# Mutating a minibinder against a DUF2486 family protein

The binder covers a helical surface of a DUF2486 family protein from Microvirga, where hydrophobic side chains lie among charged ones. It is a 92-residue minibinder that meets this surface with its first and third helices. All structures here are computed models, and every binding outcome is a prediction drawn from them.

Target sequence: MSNDISELREQLSDQWQKVAIDLIRKGIPADLVFESLLTVGLAGQVELQGKHMMAGKLVAIAEQLSDQLKREKEALQEASNATKN

Starting design: NSDEGLPEEDQRKHREAVAGVIRLPGRILEGLLRAIGAPEERIRRARRFVRRLVRRVRRQRISKVDGVVEILDVLMGAYHEFLAALAARNAN

Each step mutates the running best, initially the starting design, and is compared with it.

## Step 1: R27A, D73P and M76L

Problem: Do R27A, D73P and M76L make the binder stickier?

Solution: No, it is predicted to be far less sticky, and the mutations are dropped. Binder R27 only grazes target E35, but D73 forms a salt bridge with target K51, and M76 rests against target A43, V46 and E47. The variant has no reliable modelled placement. Proline removes the charge and may disrupt helix 3, though its effect is not isolated.

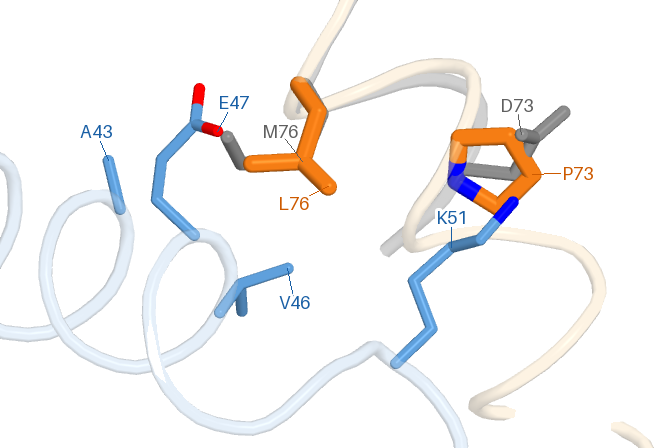
M76L and D73P, overlaid on the earlier pose near target A43, V46, E47 and K51, with old side chains gray, new ones orange and target residues blue. Throughout, dashed lines are the polar contacts of just the one model drawn; the description keeps to bonds found in a majority of the models.

## Step 2: I28L

Problem: Could I28L boost affinity for the target?

Solution: Yes, predicted binding improves, making this the running best. In helix 1, isoleucine touches target L38 and T39. Leucine keeps only L38, while binder L75 gains contact with target L42. Moving the branch away from the backbone may let the helices settle more comfortably.

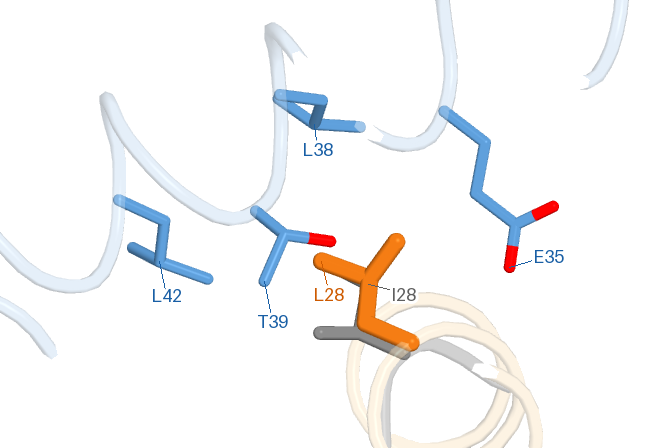
I28L beside target E35, L38, T39 and L42.

## Step 3: L72E

Problem: Would L72E tighten or loosen the grip?

Solution: Loosen it greatly, the model predicts, so leucine stays. Binder L72 in helix 3 nestles among target L42, V46, K51, M54, A55 and L58. With glutamate, no dependable pose emerges, probably because burying a charge in this mostly oily pocket is costly.

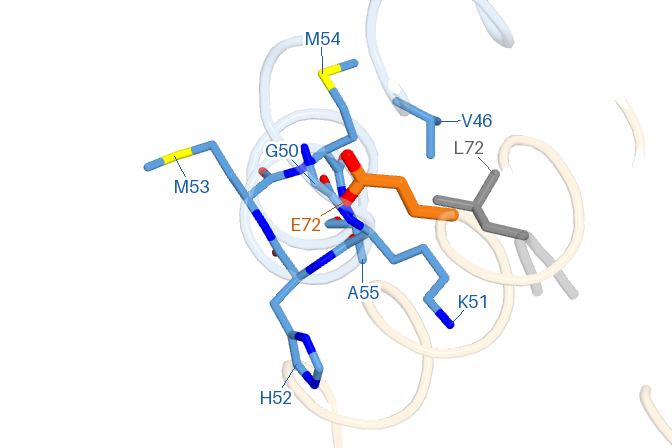
L72E, overlaid on the earlier pose near target V46, K51, M54 and A55.

## Step 4: M76Y and H80L

Problem: Do M76Y and H80L make the binder stickier?

Solution: No, predicted binding is far weaker, and neither is kept. Binder M76 lies against target A43, V46 and E47, and H80 hydrogen-bonds to that same glutamate. The variant's placement is uncertain. A rigid tyrosine may not fit where flexible methionine does, and leucine cannot supply the hydrogen bond.

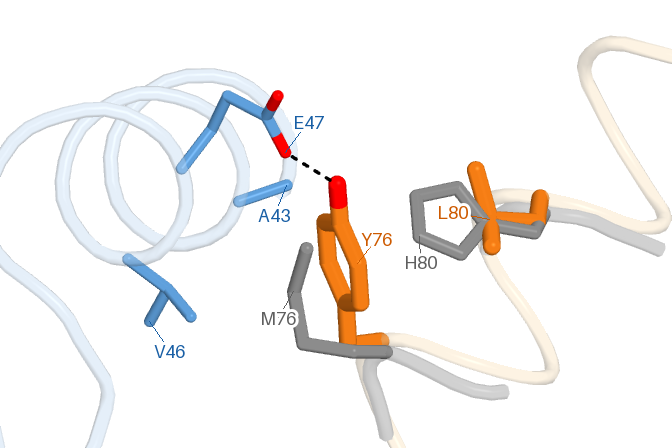
M76Y and H80L near target A43, V46 and E47.

## Step 5: L32Y and Y79Q

Problem: Could L32Y and Y79Q strengthen binding?

Solution: No, they are expected to reduce it sharply and are discarded. Binder L32 in helix 1 touches target T39, and Y79 in helix 3 covers target A43. No convincing complex results. Crowding at position 32 or losing the ring at 79 could be responsible.

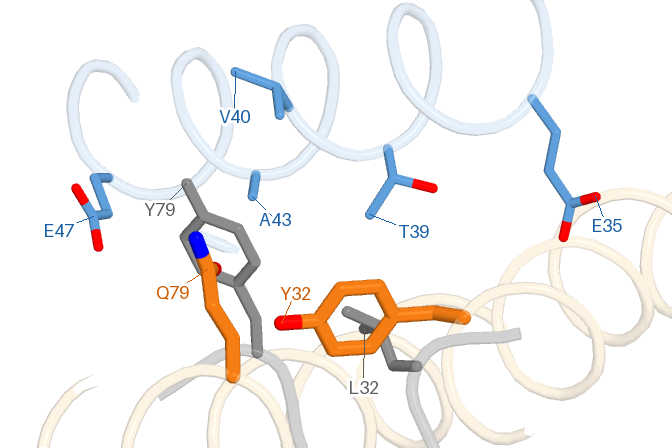
Y79Q and L32Y, overlaid on the earlier pose near target T39 and A43.

## Step 6: L28Y and L75I

Problem: Would L28Y and L75I tighten or loosen the grip?

Solution: Loosen it markedly, by prediction, so both leucines remain. Binder L28 and L75 meet target L38 and L42, respectively, and the variant finds no trustworthy pose. Tyrosine adds bulk and isoleucine branches next to the backbone, so either might disturb the fit.

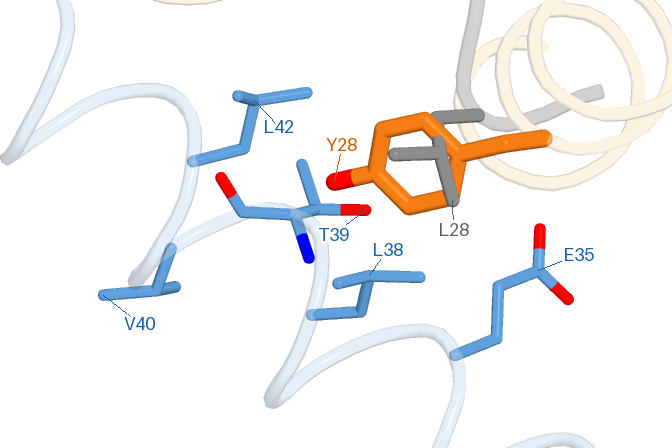
L28Y, overlaid on the earlier pose near target E35, L38, T39 and L42.

## Step 7: L28V

Problem: Does L28V make the binder stickier?

Solution: No, it is computed to be much less sticky, and leucine stays. Valine touches target T39 and L42 instead of L38. Binder L24 also loses target L38, while binder V21 and L72 lose target L58. Valine branches early, like the original isoleucine, and that shape may seat the binder less well.

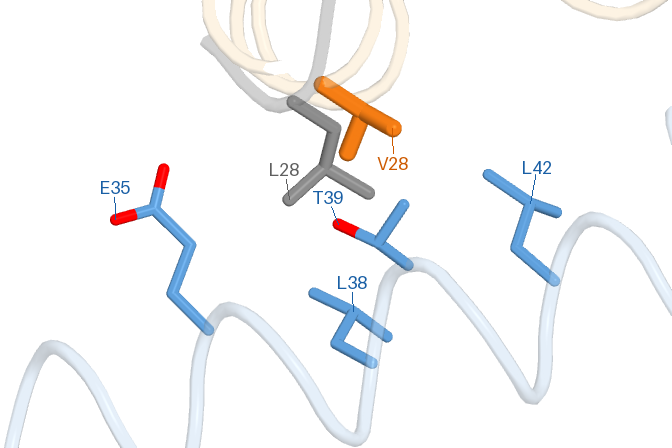
L28V beside target L38, T39 and L42.

## Step 8: A17F, R27E and L72V

Problem: Could A17F, R27E and L72V boost affinity?

Solution: No, predicted affinity falls steeply, and the set is dropped. Binder A17 brushes target A62 and S66, R27 brushes target E35, and L72 fills the hydrophobic pocket. The new pose is unreliable. Valine may underfill the pocket, but a crowding phenylalanine or a glutamate repelling target E35 could also contribute.

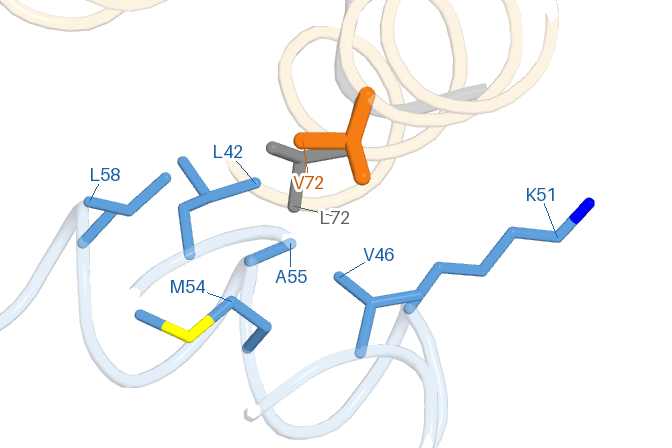
L72V among target L42, V46, K51, M54, A55 and L58.

## Step 9: L75W and H80N

Problem: Would L75W and H80N tighten or loosen the grip?

Solution: The predicted grip is far looser, so neither is kept. Tryptophan extends the contact at position 75 from target L42 to T39 and A43, while N80 loses the hydrogen bond to target E47. Binder V68 gains target L58 and Y79 gains target T39, but binder V21, L24 and L32 lose target L58, L38 and T39, respectively. The large ring may push helix 1 aside, although the lost hydrogen bond could matter too.

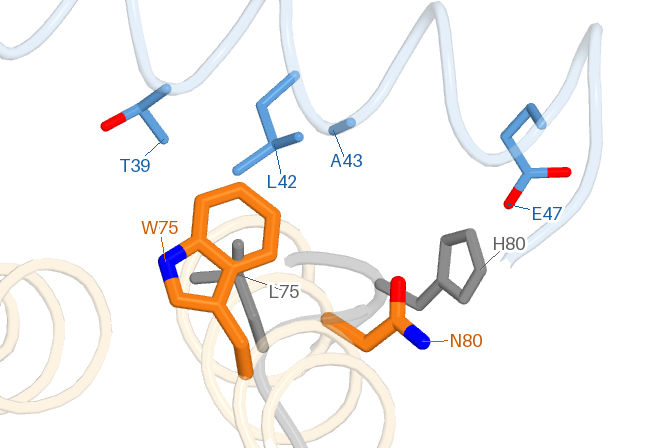
L75W and H80N near target T39, L42, A43 and E47.

## Step 10: K64F, D73N and Y79F

Problem: Do K64F, D73N and Y79F make the binder stickier?

Solution: No, modelled binding is far poorer, and all are discarded. Binder K64 and D73 form salt bridges with target E63 and K51, and Y79 covers target A43. The variant cannot be placed with confidence. Losing both bridges is a plausible cause, though Y79F also removes a hydroxyl.

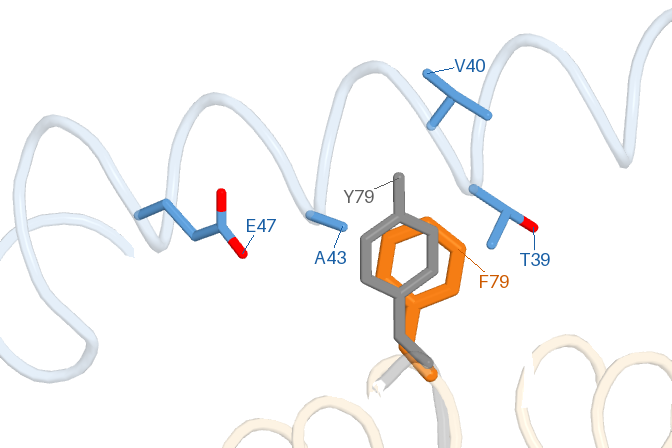
Y79F, overlaid on the earlier pose near target T39, V40, A43 and E47.

## Step 11: H14R and L75F

Problem: Could H14R and L75F strengthen binding?

Solution: Yes, predicted binding improves, and both enter the running best. Binder H14 has no steady contact, whereas arginine forms salt bridges with target E63 and D67. Phenylalanine spreads from target L42 to T39 and A43, as tryptophan does, but with less bulk. Binder D10 and V18 gain target K70 and V59, while binder V21 and L72 lose target V59 and K51. Either mutation could account for the improvement.

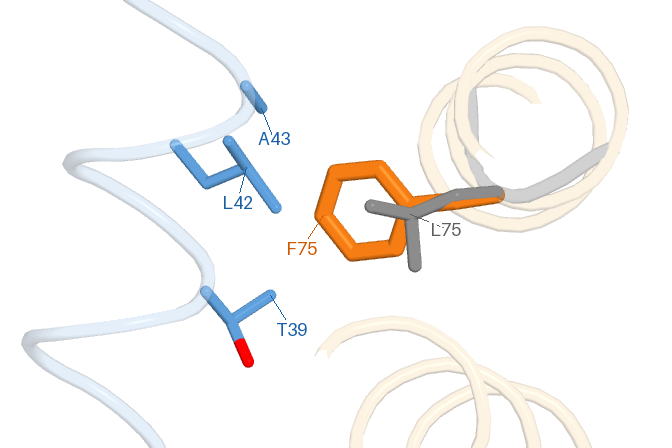
L75F against target T39, L42 and A43.

## Step 12: V68L

Problem: Would V68L tighten or loosen the grip?

Solution: Neither, the prediction suggests, so valine stays. Binder V68 in helix 3 touches target A55 and L58. Leucine adds target V59, but binder P25 loses target L42, and these changes may offset each other.

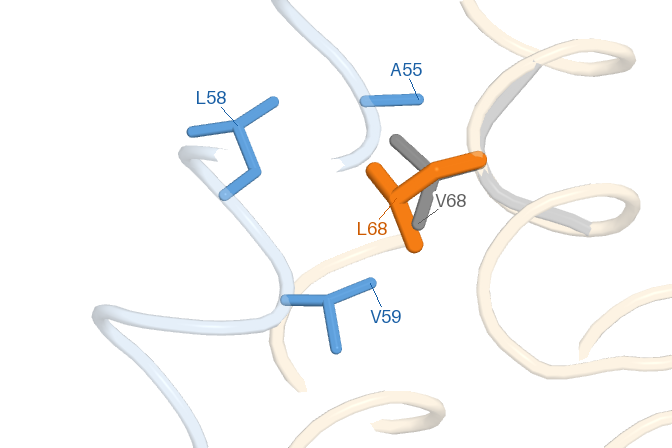
V68L beside target A55, L58 and V59.

## Step 13: L28A and H80E

Problem: Do L28A and H80E make the binder stickier?

Solution: No, it is predicted to be less sticky, and both are dropped. Alanine gives up target L38 and only skims E35 and T39, and binder P25 loses target L42. Binder H80, by now only lightly touching target E47, becomes a like charge beside it. Both lost packing and repulsion may contribute. The contacts do not explain why this pair costs less than L28V alone.

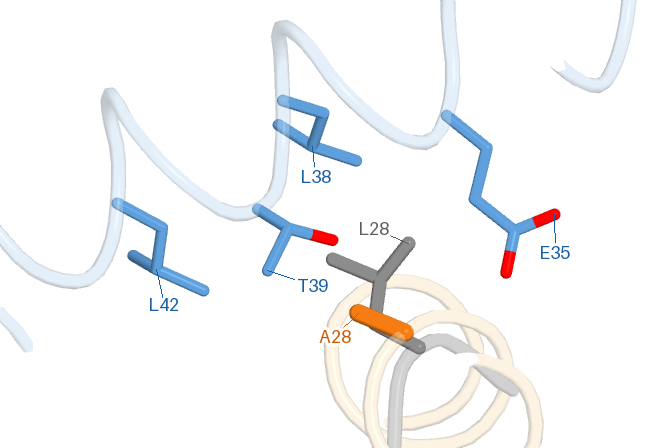
L28A near target E35, L38, T39 and L42.

## Step 14: L72F and D73T

Problem: Could L72F and D73T boost affinity?

Solution: No, predicted binding stays about level, and the running best stands. Phenylalanine keeps leucine's pocket contacts and adds target K51, while threonine replaces the salt bridge to that lysine with a hydrogen bond. Binder V21, P25 and V68 lose target A62, L42 and L58, respectively. The pocket appears to accept a ring, and this bridge seems replaceable, at least in combination.

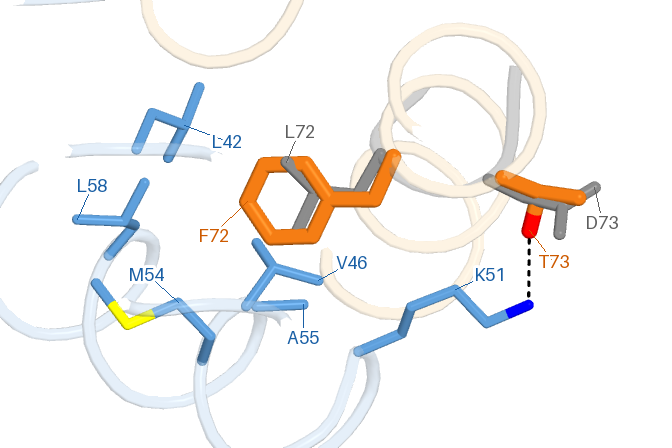
L72F and D73T among target L42, V46, K51, M54, A55 and L58.

## Step 15: R14L, L28N and M76R

Problem: Would R14L, L28N and M76R tighten or loosen the grip?

Solution: Loosen it severely, according to the model, so none is kept. Binder R14 bridges to target E63 and D67, L28 meets target L38, and M76 lies across target A43, V46 and E47. No credible pose remains. The mutations put a nonpolar group by the acids and polar groups at hydrophobic contacts, and any of these mismatches could hurt.

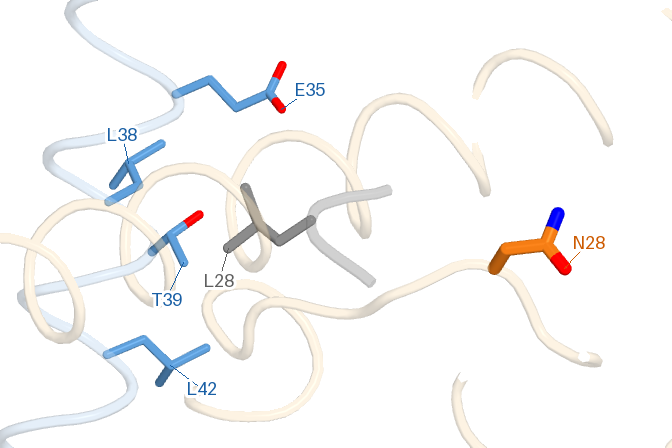
L28N, overlaid on the earlier pose near target E35, L38, T39 and L42.

## Step 16: K13M, R14H and P25I

Problem: Do K13M, R14H and P25I make the binder stickier?

Solution: Yes, it is predicted to be stickier and becomes the running best. Binder K13 sits near the like-charged target K73, whereas methionine removes that charge and leans on target K70. The restored H14 touches target E63 and hydrogen-bonds to D67, so arginine's salt bridges appear dispensable here. Isoleucine keeps proline's contact with target L42 and may steady helix 1. Binder D10, V21 and Y79 lose packing against target K70, A62 and T39, respectively. No single mutation can be credited.

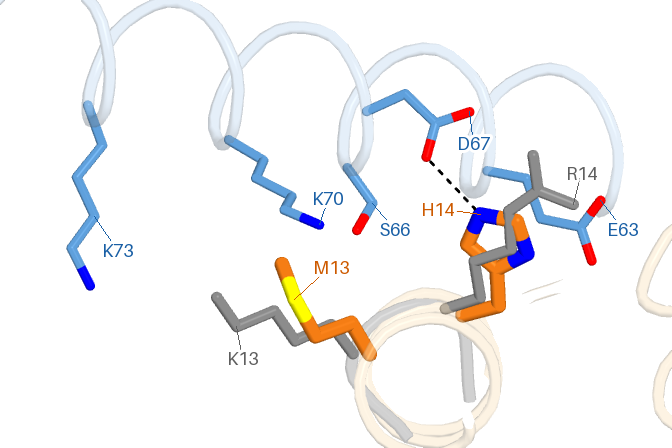
R14H and K13M near target E63, D67, K70 and K73.

## What this target wants

The best design overall comes from step 16. It carries K13M, P25I, I28L and L75F, has a confidently modelled interface, and is predicted to bind far better than the start.

Final design: NSDEGLPEEDQRMHREAVAGVIRLIGRLLEGLLRAIGAPEERIRRARRFVRRLVRRVRRQRISKVDGVVEILDVFMGAYHEFLAALAARNAN

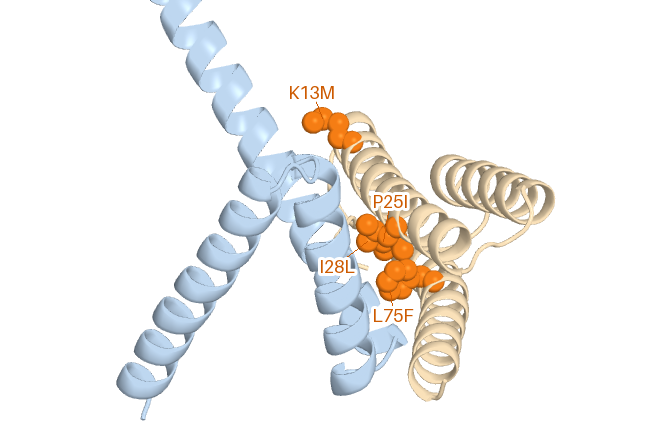
The final complex, with the target pale blue, the binder pale orange and side chains that differ from the start as orange spheres.

The predictions favor a well-fitted hydrophobic core. Binder position 72 suits leucine, or possibly phenylalanine, in the pocket around target L42, V46, M54, A55 and L58. Position 28 prefers leucine against target L38, and position 68 accepts valine or leucine. The best model also has I25 on target L42, F75 across target T39, L42 and A43, and M76 and Y79 over target A43, though none is tested alone.

Around this core, the models favor partners for the target's charges: binder K64 for E63, aspartate or a hydrogen-bonding residue at 73 for K51, histidine or arginine at 14 for D67, and H80 for E47. An uncharged residue at 13 appears to suit the target's nearby lysines.

The clearest predicted liabilities are glutamate at 72 and valine at 28. Combined mutations also caution against proline within helix 3, very bulky or polar replacements in the core, like charges at the rim, and removing both helix 3 salt bridges together.